Interviewer: The target is probable ribonuclease 3 from Coccomyxa sp. Obi, possibly just one domain of it.

Target sequence: MTVSLLEAFVHPSAGEFNNLRLAWIGDAAMQLVVSDLVFESLPELATTDILTDRRKAMVMRDFCAEGAIKLGWDKVAVAGKSFPKDKELTTNMLAEVFEAVWGAIYKDSGNNQAVVHDVYKRLFPLHALSSNEAAEEAAAATAEESASAVQNWWNNID

Starting binder: MSALDKLRELVEKAKRSEVSNEETLEVLEDVLEELDRRNREKPSPALKIAADFIYIIVAVMKYRPLSQGSLKIALDAVERMVEKAIREA

The two are predicted to dock like this:
Amino acid sequence: MTVSLLEAFVHPSAGEFNNLRLAWIGDAAMQLVVSDLVFESLPELATTDILTDRRKAMVMRDFCAEGAIKLGWDKVAVAGKSFPKDKELTTNMLAEVFEAVWGAIYKDSGNNQAVVHDVYKRLFPLHALSSNEAAEEAAAATAEESASAVQNWWNNID
Amino acid sequence: MSALDKLRELVEKAKRSEVSNEETLEVLEDVLEELDRRNREKPSPALKIAADFIYIIVAVMKYRPLSQGSLKIALDAVERMVEKAIREA
């Protein structure tokens, strides 16, 4: 069994061996990690619309590509012998590398989502703090409105 | 023996298929600690990239052992990243 982590940095233009299958399964593993983090980071009264919106922000192509750049995985992918030396990775390629790494971790650990979680938390301990703060403020305001609505309903029951 | 010297020795052993998962894990954890220490003293993108790569391998190995072929490939990649990181730091 080969280490899939190296395969995660090989993109479609590298011929028969590429990262597309790893990115496909990695997307699922990553979304579950992000869903769990969103679920735990927001108030209990936050609606599923808020959970979905926060998750979307953290799994968007641009966010994944920025994550790959911040982790330096763009430099690892470009250093591969199959990558053209005069080209830059596109946003889509960077997002695929990002997703494929989570797929590699998932598969190489024996389909162990807890390992994906642990690595994600090591690499992203605070989730790009400023964007988290804005989303948390929006979610808190919405949760407060929801809590108020539940309290009003409760107070009007005889 | 420094963590980096241990890594170089381990890579040579891996070329001969003479490494165990337990030995590999122990050396990689020592290398990770050394890289994290160096990165705290003088932050470097190459040090962080190498440390994060090693962290991922260690995290996987704690749950599922790697084959001799996988160890050889992983250790070759680790050595290249570490040597680049030390050279550039």

Designer: None of these binders has been made or tested; all structures and binding effects are predictions.

Interviewer: What does Tyr55Asp + Ala74Met do to the binder?

Designer: The predicted effect is strongly negative. Tyr55, on helix 3, lies against target Val119 and Arg122. Aspartate forms a salt bridge with that arginine, but the Val119 contact goes, as do the bridges from binder Asp36 and Asp52. Position 74, on helix 4, makes no lasting contact either way. The starting design remains the incumbent.

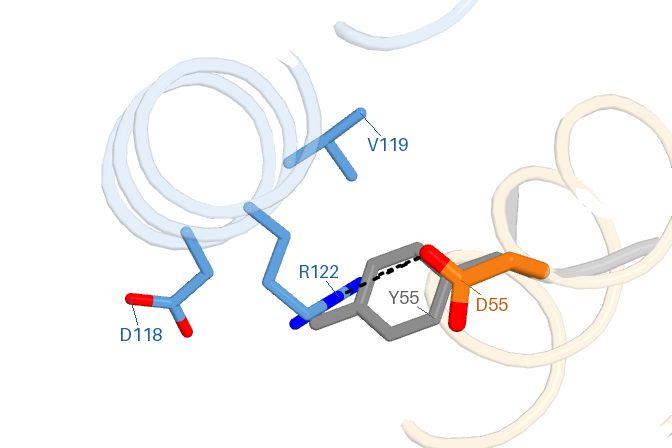
Tyr55Asp beside target Val119 and Arg122, with the old side chain gray, the new one orange and target residues blue. Here and below, any dashes link polar atoms that lie close in one sampled model; the text counts only contacts that most of the models share.

Interviewer: And Asp52Gln + Arg64Val?

Designer: Strongly negative, with no reliable binding position predicted. Asp52, on helix 3, pairs with target Arg122 and touches Leu123, while the loop residue Arg64 rests along target Asp108, Ser109 and Gly110. Both charges disappear together, so either loss could be responsible.

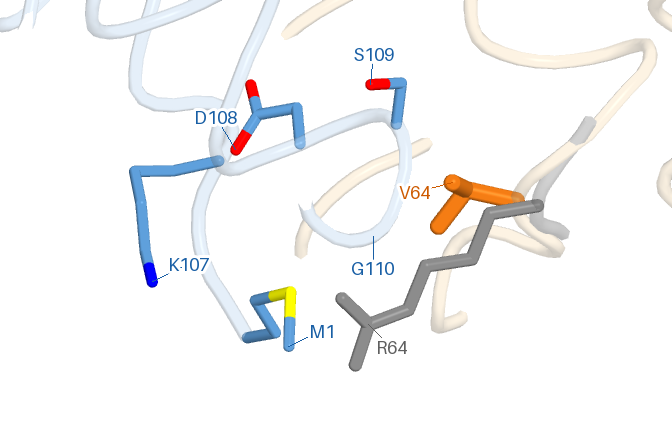
Arg64Val, overlaid on the earlier pose, near target Asp108, Ser109 and Gly110.

Interviewer: What about Tyr63Arg?

Designer: Its predicted effect is negative. On helix 3, the tyrosine contacts target Asn112 and Val115. Arginine keeps Val115 and trades Asn112 for Ser109, but finds no salt bridge, so its charge may go uncompensated.

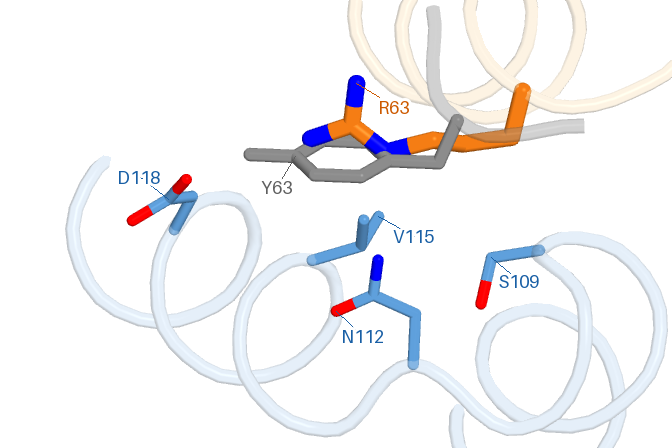
Tyr63Arg with target Ser109, Asn112 and Val115.

Interviewer: How does Ala51Val + Asp52Asn fare?

Designer: The prediction is strongly negative. Position 51, on helix 3, only grazes target Arg122 before and after. Asn52 still touches target Leu123 but, being neutral, loses the Arg122 salt bridge. That is the likelier cause, though the substitutions aren't separated.

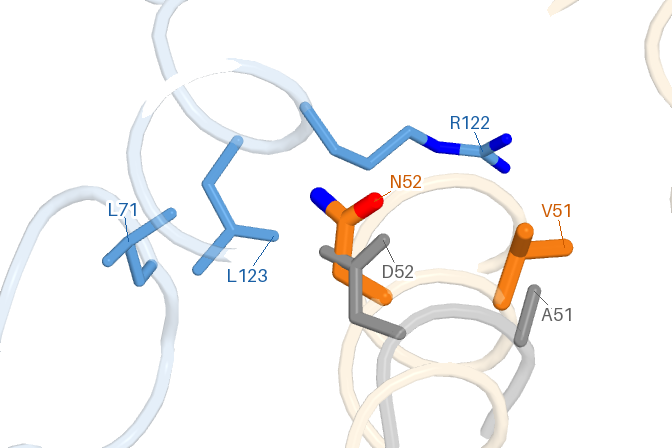
Asp52Asn + Ala51Val near target Arg122 and Leu123.

Interviewer: What happens with Tyr55Arg alone?

Designer: A large negative effect is predicted, and the binder's placement becomes uncertain. The ring that covers target Val119 and Arg122 is gone, and a positive charge could also repel that arginine.

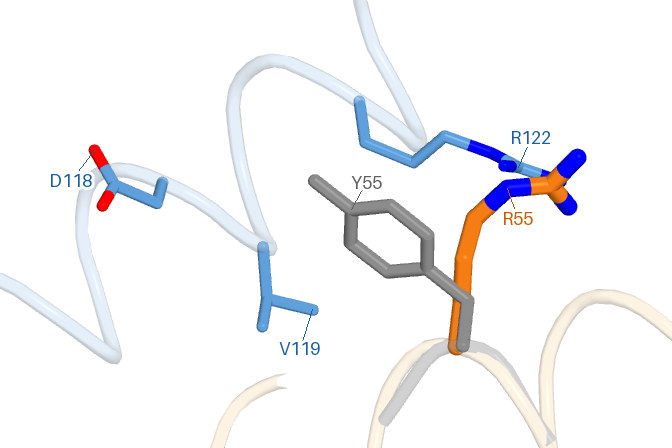
Tyr55Arg, overlaid on the earlier pose, by target Val119 and Arg122.

Interviewer: And the uncharged Tyr55Gln?

Designer: Again strongly negative, with no dependable complex predicted. Repulsion can't explain this one. The shared problem is probably losing the broad aromatic face, which suits both a valine and an arginine's flat end.

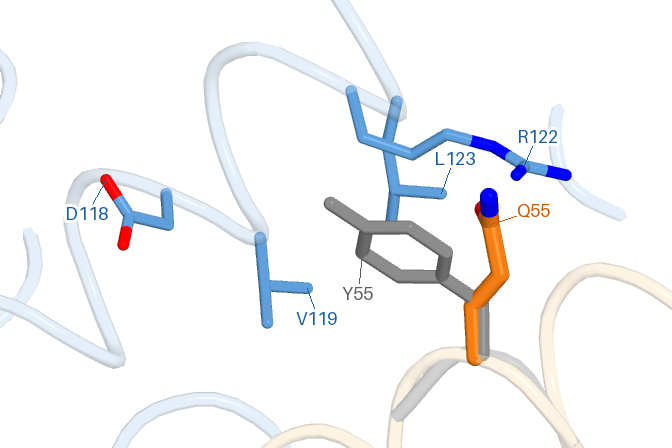
Tyr55Gln, overlaid on the earlier pose, by target Val119 and Arg122.

Interviewer: What comes of Leu32Lys + Val60Ala?

Designer: The predicted effect is strongly negative, and the binding arrangement is unclear. Leu32, on helix 2, brushes target Arg122, so lysine might bring like charges together. Val60, on helix 3, sits against target Ile105 and Asp108, where alanine could leave a gap.

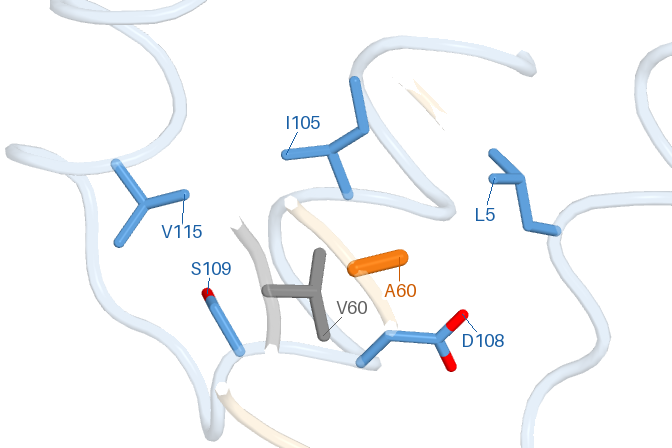
Val60Ala facing target Ile105 and Asp108.

Interviewer: How about Tyr55Ile + Met81Arg?

Designer: This pair is strongly negative too, with no convincing placement predicted. Isoleucine is hydrophobic but lacks the ring that meets target Val119 and Arg122. Meanwhile, arginine puts a charge where helix 4's Met81 contacts the nonpolar target Val76. Either could hurt.

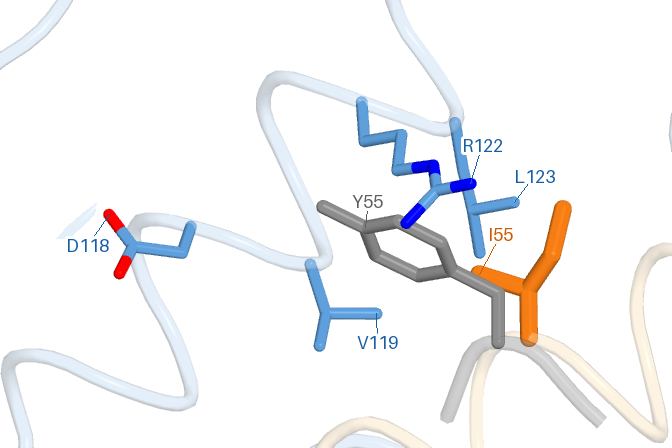
Tyr55Ile next to target Val119 and Arg122.

Interviewer: And Asp36Gly + Ala77Val?

Designer: The predicted effect is negative. Glycine removes helix 2's salt bridge to target Arg122, and the bridge from binder Asp52 also goes. Glycine may loosen the helix as well. On helix 4, Val77 fails to keep alanine's contact with target Leu6, despite being larger.

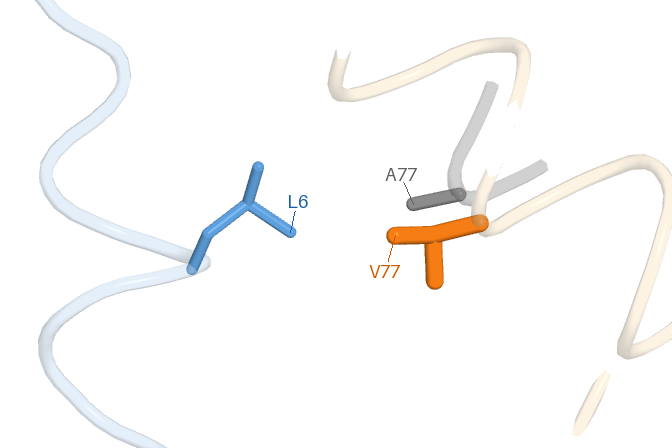
Ala77Val beside target Leu6.

Interviewer: What does Val60Ile + Ala74Ile do?

Designer: The predicted effect is positive, and this becomes the incumbent. Ile60 keeps target Ile105 and Asp108 as neighbors, while Ile74 reaches target Leu6, which the alanine doesn't steadily contact. Fuller hydrophobic packing plausibly helps, though neither substitution can claim the credit alone. The gain comes despite binder Asp36 losing its salt bridge and binder Ile73 drawing away from Leu6.

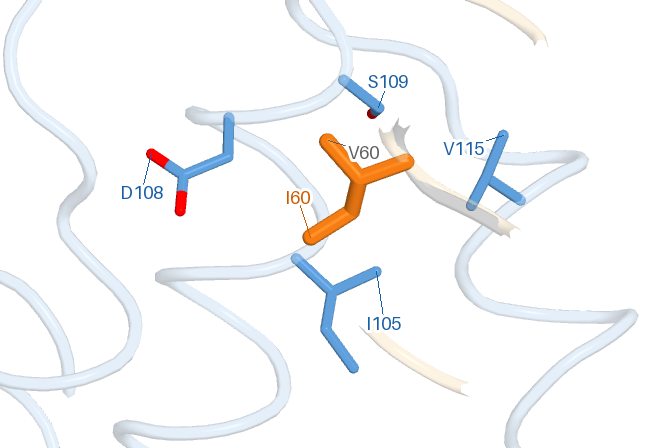
Val60Ile facing target Ile105 and Asp108.

Interviewer: On that background, what about Leu66Met + Ile73Arg?

Designer: Positive in the prediction, so both substitutions join the incumbent. Arg73, on helix 4, lies against target Leu6, which Ile73 now only skims; arginine's long carbon stem may supply the packing. However, Met66 gives up the loop leucine's contact with target Val3, and binder Ala77 loses Leu6, so the contacts don't fully explain the gain.

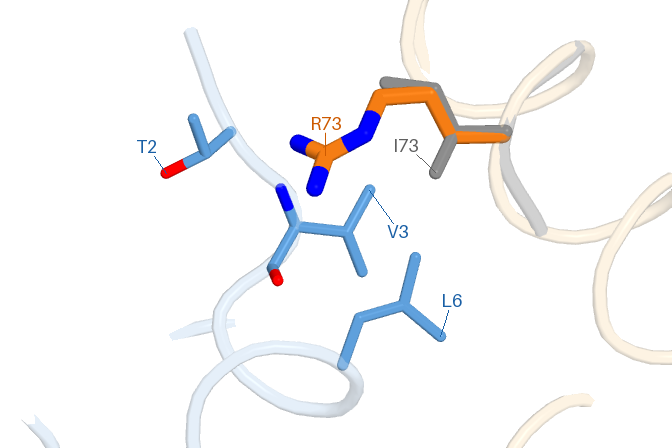
Ile73Arg near target Val3 and Leu6.

Interviewer: And Ile57Val?

Designer: The predicted effect is about neutral, and the incumbent stays. Either side chain on helix 3 makes only glancing contact with target Leu5, so the missing methyl group probably matters little.

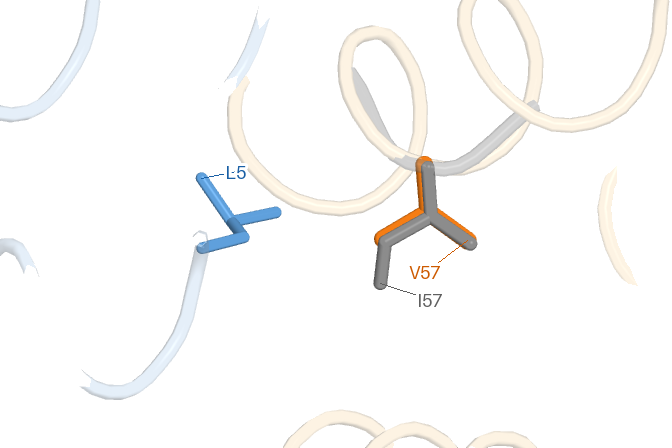
Ile57Val beside target Leu5.

Interviewer: How does Ala59Asp + Arg64Glu turn out?

Designer: Strongly negative, the prediction says. Ala59, on helix 3, lightly contacts target Val115 and Val119; aspartate presses against Val119 and sits close to the like-charged target Asp118. In the incumbent, Arg64 donates a hydrogen bond to the backbone of target Lys107. Glutamate loses that bond and the target Gly110 contact, keeping only Ser109. Both changes look unfavorable.

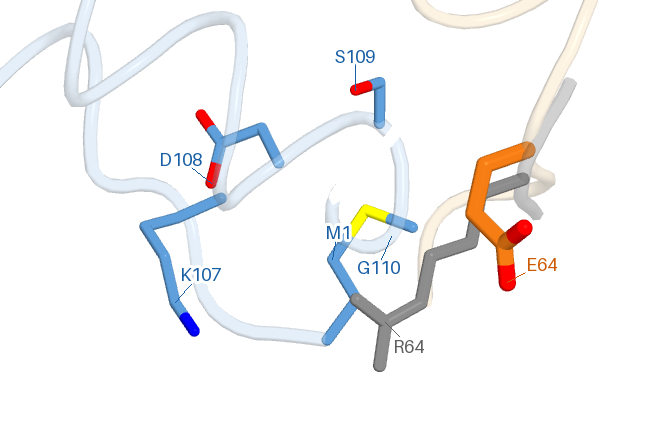
Arg64Glu near target Lys107, Ser109 and Gly110.

Interviewer: What about Tyr55Glu + Ala59Phe?

Designer: The predicted effect is strongly negative, leaving no trustworthy pose. Tyrosine's cover over target Val119 and Arg122 is removed again, and a ring one helical turn away doesn't rescue it. Phenylalanine might also crowd target Val115 and Val119.

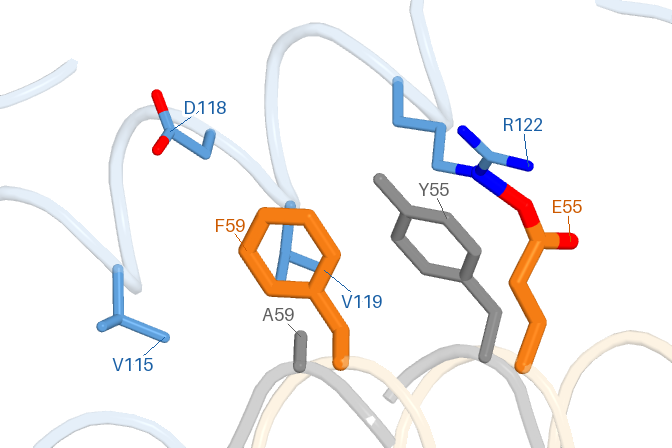
Tyr55Glu + Ala59Phe by target Val115, Val119 and Arg122.

Interviewer: And Tyr63Ala?

Designer: A positive effect is predicted, making this the incumbent. The tyrosine rests on target Val115, whereas alanine contacts target Ser109. Since arginine does worse here, a small side chain may let the helix end settle more comfortably, though the contacts alone don't establish that.

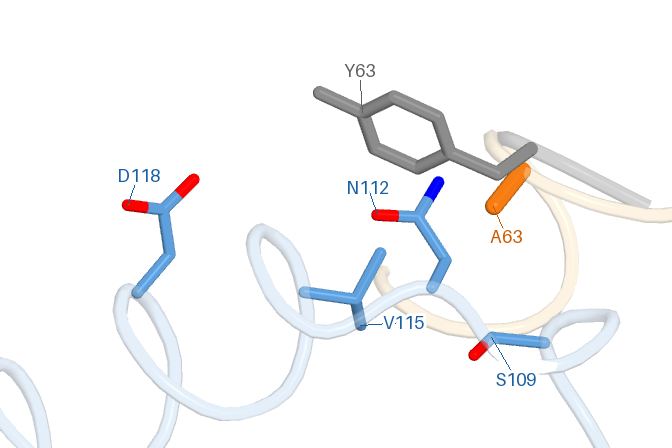
Tyr63Ala with target Ser109 and Val115.

Interviewer: Which design is best overall?

Designer: The one carrying Val60Ile + Tyr63Ala + Leu66Met + Ile73Arg + Ala74Ile. Its predicted effect relative to the start is strongly positive, and its interface is modelled with confidence.

Its sequence: MSALDKLRELVEKAKRSEVSNEETLEVLEDVLEELDRRNREKPSPALKIAADFIYIIVAIMKARPMSQGSLKRILDAVERMVEKAIREA

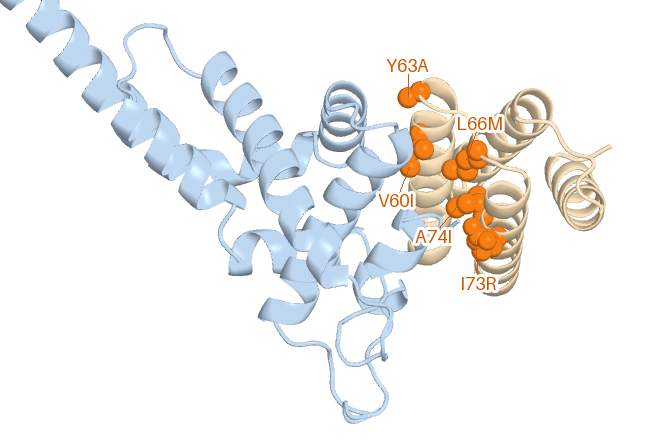
The final complex, with the target pale blue, the binder pale orange and side chains that differ from the start as orange spheres.

Interviewer: What does this target want from a binder?

Designer: The predictions favor a largely hydrophobic helix 3 face: Phe53 and Ile56 against target Leu5, Ile56 and Ile60 against target Ile105, and Ile49 over target Gly72. Around target Arg122, they favor acidic Asp52 and aromatic Tyr55, which also covers target Val119.

Binder position 63 does best small, and Arg64 supplies a hydrogen bond to the target's Lys107 backbone. On helix 4, nonpolar Ile74 meets target Val3 and Leu6, and Met81 meets target Val76, while Arg73 hydrogen-bonds to the target's Met1 backbone.

Above all, the predictions argue against replacing Tyr55. They also disfavor arginine at 63 and, on evidence from paired substitutions only, neutralizing Asp52, replacing Arg64, shrinking position 60 or placing an acid at 59 beside target Asp118.